An isoleucine sits midway along an exposed strand of human Stonin-2, offering a hydrophobic side chain between a glutamate and a nearby arginine. The starting design, an 81-residue minibinder, pairs its second strand with this target strand and lays its first helix over the isoleucine. All structures and outcomes described here are computed predictions, assessed at the interface, rather than measurements.

Target sequence: EEEITVDVRDEFSGIVSKGDNQILQHHVLTRIHILSFLSGLAECRLGLNDILVKGNEIVLRQDIMPTTTTKWIKLHECRFHGCVDEDVFHNSRVILFNPLDACRFELMRFRTVFAEKTLPFTLRTATSVNGAEVEVQSWLRMSTGFSANRDPLTQVPCENVMIRYPVPSEWVKNFRRESVLGEKSLKAKVNRGASFGSTSVSGSEPVMRVTLGTAKYEHAFNSIVWRINRLPDKNSASGHPHCFFCHLELGSDREVPSRFANHVNVEFSMPTTSASKASVRSISVEDKTDVRKWVNYSAHYSYQVALGSIW

Starting binder: KTKTVELKVEGMDGPSKEAFRDAIKILEALSKLPGVESVRVFFEDGTVYVIYDPSKTSPEEIIKAIEEAGFKAELVSVEEK

The two are predicted to dock like this:
């Protein structure tokens, strides 16, 4: 059976301010992949919501794809697979190509901008370094300014949320390999306050507490990693923040690091949506009327939250 | 403010590579015409919708631009907005 699948993946990267997580700088890289099962030498045309096309479309009525956005986006630094006729793109902004059969490949990539004013959630972080002691606390809140969070019918989850707190290598010797589990009983402990982890003068085991998800040191990232499977959580409806707490205490001052990180790394994916509102407006397969056409959207976010402390 | 003209371009009687490339030429010609705000070409039947500023151009000038590009177009309708 003949079909073509177009995968549109946005990759957001950037830096946000501490506290309110205002976007200080960012960019979005969009990659479009094709997987097709088409007989013969099929020639395909792909139409995007390119601002240079706005109001100037060349289309077949049968090729119009369902509308996903009313926005038009700027495509910068377009790079194309060799199967794309670049002259047609330059003259019409239509991506004309002959796909590789039964082989997923990257058709094109381009740079664009984030379509929202805010990210899906904010992460406020407070850090304290006092000699051989470090405390880190974070409060994560869903952002009401992000469009998908304001309408339950259109809500799209943030999946596989990973918040990484870089840790100097000198501190790693004092970490347990199996960190505190993020079970409900552990959540109750965290809600009782920070005093749980401050009872020892030296040689204390690290304390890591979360109200959602898990936290542990991950050697692959040289970081304490707070992982949350999905946001918003089923129990996030009240607007209460999700909390992370960490207390580290070295056994002696001979290993006190000279510096501590001034940022936190945040990474997550959002299925079924794009960060830029990149959208496929049309898909055409020449000389074929019975082709199943699929468009998938996803976004991956990877950015730094500034902590504001500079040493 | 703006008006929309519907035109029919002769010779576009089915979706083909030739019809697609002809539609590119028509869009390119109309994009150069002052007062044209948008052009949509349905190349399976040669239907063209042009949104234009009537103080800057007219259906007659739009048709003339298409003819100078090598195509013949007939006026179907004009809609006011």

The binder's Val39, Val41 and Phe43 form backbone hydrogen bonds along target Gly55 to Val59. Its Phe20, Ala23, Ile24 and Leu27 surround the target's isoleucine, Ile58, while its Glu44 and Asp45 form salt bridges with target Arg61. Each design is compared with the template, the best sequence up to that point.

Isoleucine in place of Phe43 leaves the prediction essentially unchanged. The smaller loop residue gives up side-chain contact with target Val59 but keeps the backbone bond to it and still rests against Ile58 and Leu60, suggesting that an aromatic ring is dispensable here. The starting sequence remains the template.

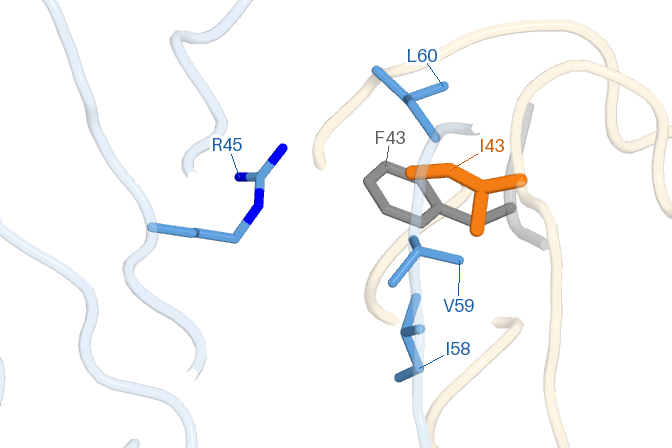
Isoleucine (orange) in place of Phe43 (gray), with target Arg45, Ile58, Val59 and Leu60 in blue. Throughout, dashed lines are the polar contacts of just the one model drawn; the text follows the consensus of the predictions, so the two can differ.

With tryptophan in place of Phe20 and methionine in place of Leu27, the design comes out ahead in the prediction and becomes the template. Both lie in the first helix. Trp20 keeps contact with target Arg45 but loses Ile58, Val88 and Val94, whereas Met27 adds target Glu57 to Asn56 and Ile58. Binder Val39 loses its backbone bond to target Gly55. A broad indole may suit the arginine, and flexible methionine may follow the strand more closely, but neither substitution is tested alone.

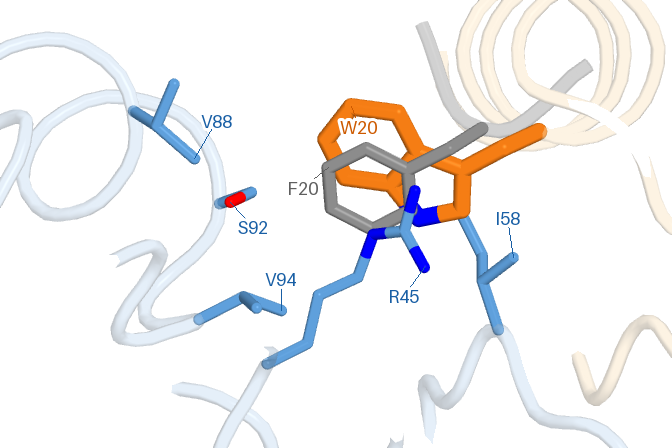
Tryptophan in place of Phe20, with target Arg45, Ile58, Val88, Ser92 and Val94.

Methionine in place of Ala23, lysine in place of Val39 and glutamate in place of Asp45 are together computed to be highly unfavorable. In the template, these positions meet target Ile58, the Asn56–Glu57 segment and Arg61, respectively. The model cannot place the altered binder reliably, so crowding by the longer side chains is only a possible explanation.

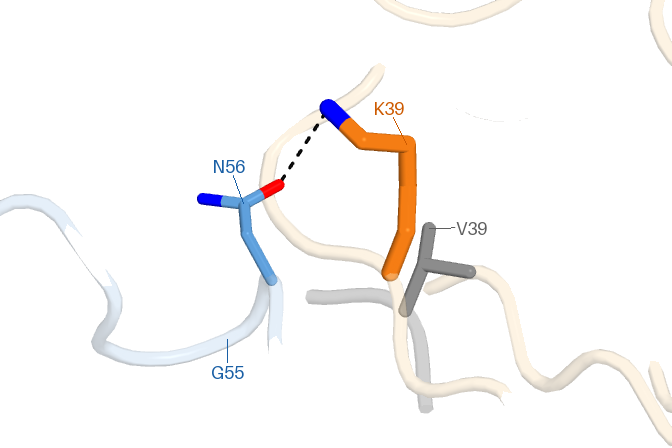
Lysine in place of Val39, with target Gly55 and Asn56.

A design with arginine in place of Val41 and tryptophan in place of Glu44 is far less likely to bind, by the model. Val41 normally pairs with target Glu57 and Val59, and Glu44 engages both the backbone and the charge of target Arg61. No dependable complex emerges. Putting a long, charged side chain into the paired strand and removing the acid could each contribute.

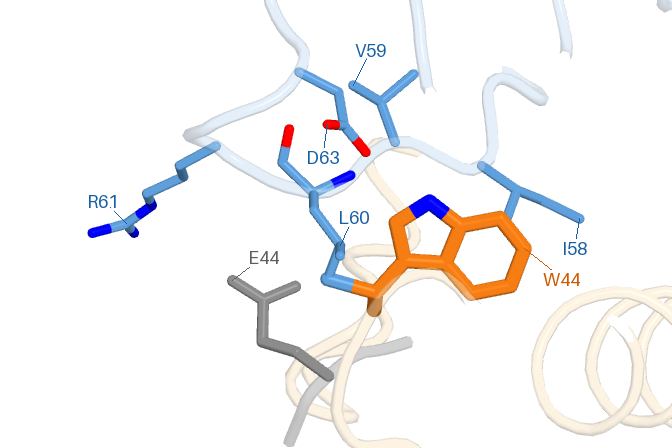
Tryptophan in place of Glu44, with target Ile58 to Arg61 and Asp63.

Threonine in place of Ser16, methionine in place of Ile24, lysine in place of Glu37 and isoleucine in place of Phe43 put the design slightly ahead in the prediction, and all are carried forward. Thr16 and Lys37 only graze the target, as their predecessors do. Met24 preserves contact with target Ile58, and Ile43 retains Leu60 and the Val59 backbone bond while losing its other packing. Binder Trp20 and Val41 now reach target Ile58, and Glu44 lies against target Arg61, so the gain may reflect a subtle resettling.

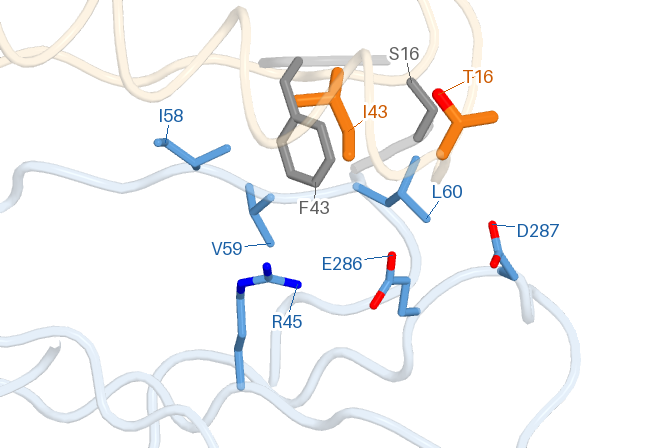
Isoleucine in place of Phe43 and threonine in place of Ser16, with target Arg45, Ile58 to Leu60, Glu286 and Asp287.

Serine in place of Asp13 with leucine in place of Gly14 is expected to give a weaker binder. Neither loop position has a lasting target contact before or after, yet binder Pro15 loses target Leu60, and binder Thr47 loses a hydrogen bond it makes to target Arg61 in the template. The effect may be indirect, since glycine permits loop shapes that leucine resists.

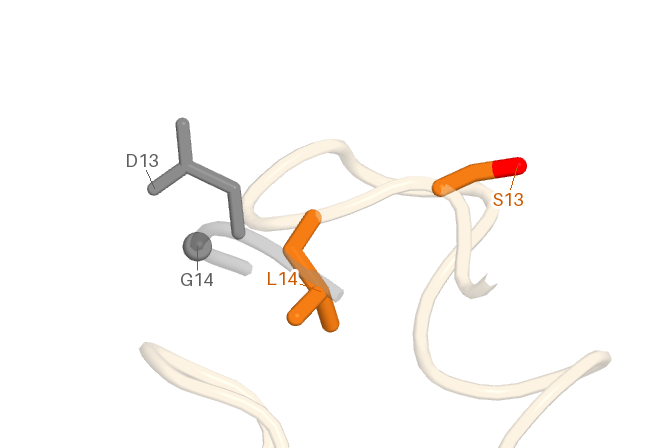
Leucine in place of Gly14 and serine in place of Asp13, with the old binder superposed on the new pose and no target residue near enough to draw.

Tyrosine in place of Pro15, arginine in place of Lys17 and glutamine in place of Ser31 make no appreciable difference to the prediction, and the template stands. Arg17 forms salt bridges with target Glu43 and Glu286, where the template's lysine simply rests against Glu286. Tyr15 keeps target Leu60 but forfeits proline's contacts with Asp287 and Thr289, including the Asp287 backbone bond. Gln31 only brushes target Asn56. Gains and losses may cancel.

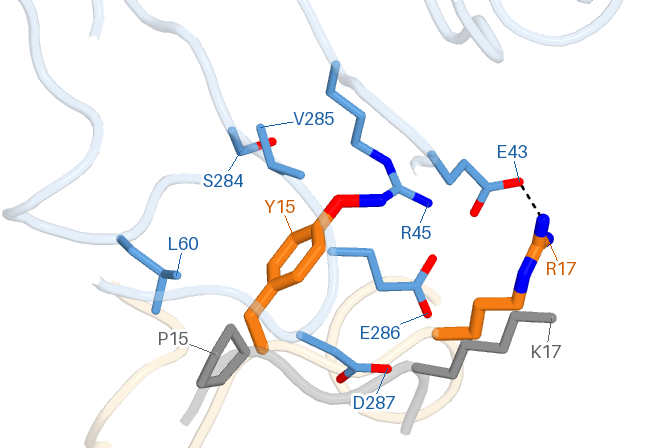
Tyrosine in place of Pro15 and arginine in place of Lys17, with target Glu43, Leu60, Glu286 and Asp287.

Combining tyrosine in place of Pro15, aspartate in place of Lys37, glutamate in place of Ser38, glycine in place of Phe42 and tryptophan in place of Thr47 leaves the design far behind in the prediction. Its bound arrangement is uncertain. Glycine removes the ring that covers target Val59, Arg61 and Ile64 and may loosen the binder's strand, while tryptophan removes the hydroxyl available to Arg61. The individual costs cannot be separated.

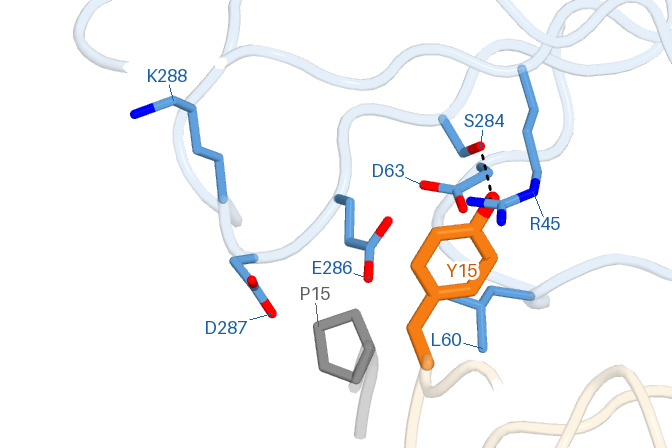
Tyrosine in place of Pro15, with target Arg45, Leu60 and Glu286 to Lys288.

Valine in place of Lys3, arginine in place of Lys17, glutamate in place of Arg21, glutamine in place of Ser31 and threonine in place of Glu80 are computed to be slightly favorable, giving a new template. Arg17 again bridges target Glu43 and Glu286, this time with Pro15 intact, and binder Val39 regains its bond to target Gly55. Gln31 skims target Asn56, and the other substituted positions lie off the interface. The salt bridges are a plausible source of the gain, perhaps tempered by contacts lost at binder Val41, Phe42 and Thr47.

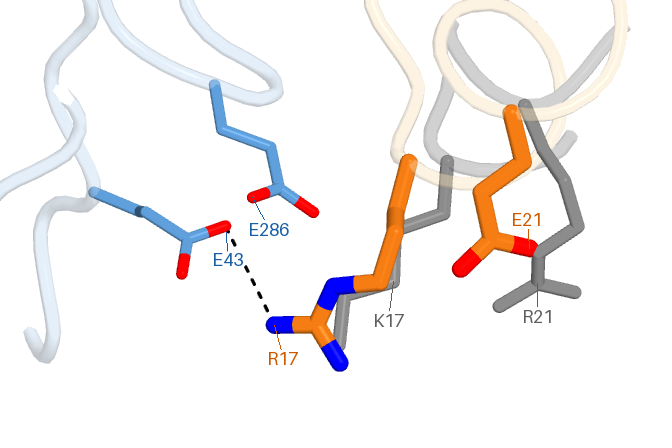
Arginine in place of Lys17 and glutamate in place of Arg21, with target Glu43 and Glu286.

With lysine in place of Val3, arginine in place of Ile43 and glutamate in place of Thr80, the design is less likely to bind, by the model. Positions 3 and 80 remain away from the target. Arg43 gains a salt bridge with target Glu286 but approaches the positive charge of target Arg45, and the backbone bonds to target Asp287 and Gly55 disappear. Repulsion may outweigh the new attraction.

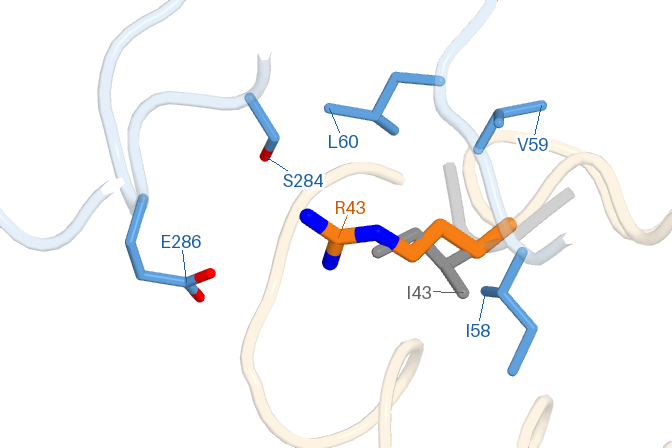
Arginine in place of Ile43, with target Ile58 to Leu60, Ser284 and Glu286.

Histidine in place of Ser38, glutamate in place of Asp45 and glutamine in place of Thr47 are expected to make a much weaker binder. His38 gains a hydrogen bond to the backbone of target Lys54, and Gln47 bonds to target Arg61. Glu45, however, fails to keep aspartate's salt bridge with that arginine, and binder Pro15 loses its bond to target Asp287. The acid's exact reach may matter more than the added hydrogen bonds, although it is never varied alone.

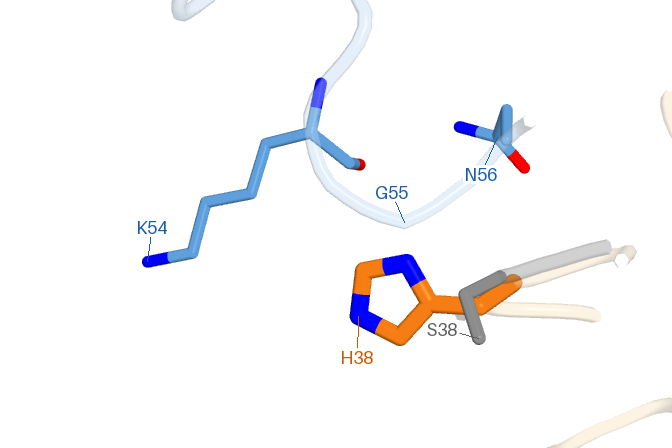
Histidine in place of Ser38, with target Lys54, Gly55 and Asn56.

Lysine in place of Val3, alanine in place of Asp22 and glutamate in place of Thr80 come out about level with the template in the prediction and are not retained. None of these positions holds a persistent target contact in either form, although binder Val41 recovers its packing against target Ile58.

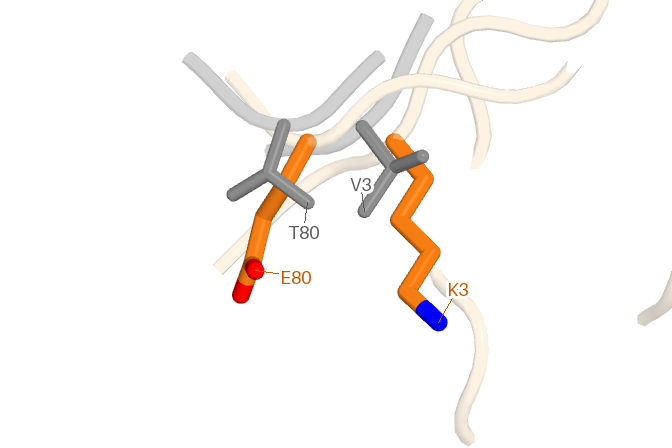
Lysine in place of Val3 and glutamate in place of Thr80, with no target residue close enough to show.

A design with lysine in place of Val3, tyrosine in place of Ile43 and glutamate in place of Thr80 is about as likely to bind, by the model, so the template stays. Tyr43 spreads across target Ile58, Val59 and Leu60, much like the original phenylalanine. The bonds to target Asp287 and Gly55 are lost here too, which points to arginine's own chemistry as the liability in the otherwise identical Arg43 design.

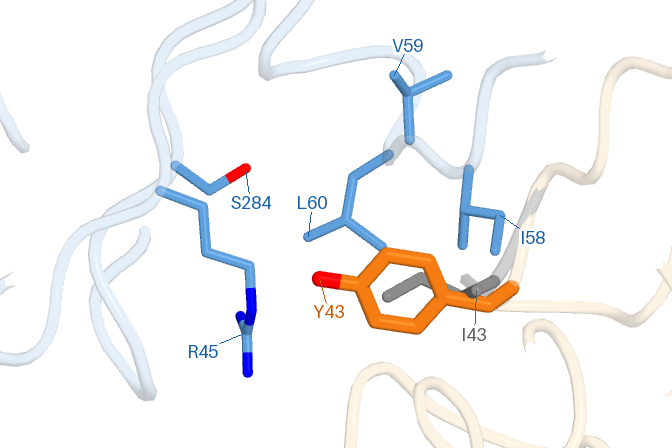
Tyrosine in place of Ile43, with target Arg45, Ile58 to Leu60 and Ser284.

Lysine in place of Val3, arginine in place of Asp13 and glutamate in place of Thr80 are computed to be roughly neutral and are not adopted. None engages the target steadily, before or after. Tolerance of a charge reversal at position 13 hints that the earlier loop penalty owes more to replacing Gly14.

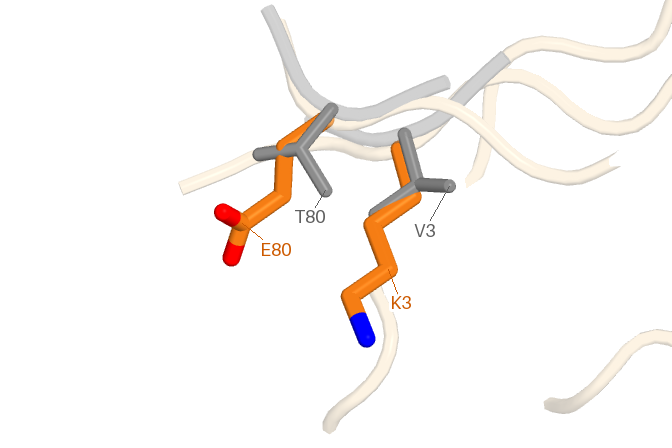
Lysine in place of Val3 and glutamate in place of Thr80, with the target too distant to draw.

The best design overall carries Val3, Thr16, Arg17, Trp20, Glu21, Met24, Met27, Gln31, Lys37, Ile43 and Thr80. It comes out far ahead of the starting binder in the prediction, with a confidently modelled interface.

Final binder: KTVTVELKVEGMDGPTREAWEDAMKIMEALQKLPGVKSVRVFIEDGTVYVIYDPSKTSPEEIIKAIEEAGFKAELVSVETK

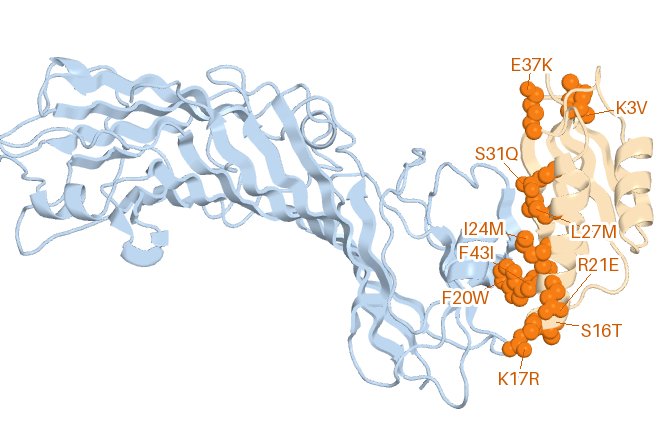
The final complex, with the target pale blue, the binder pale orange and the side chains that differ from the start as orange spheres.

Against this site, the predictions favor a binder whose Val39, Val41 and residue 43 pair with the backbone of target Gly55 to Val59, while nonpolar helix residues at 20, 23, 24 and 27 enclose target Ile58. Binder position 43 accepts isoleucine, phenylalanine or tyrosine, but arginine fares worse. Around this core, the favored arrangement sets binder Arg17 against target Glu43 and Glu286, binder Pro15 against target Leu60 and Asp287, and binder Phe42, Glu44 and Asp45 around target Arg61. Although the evidence comes from combined substitutions, the predictions discourage long, charged residues at binder positions 39 and 41, loss of the Phe42 ring, bulk in place of Gly14, and removing the acid at 44 or lengthening the one at 45.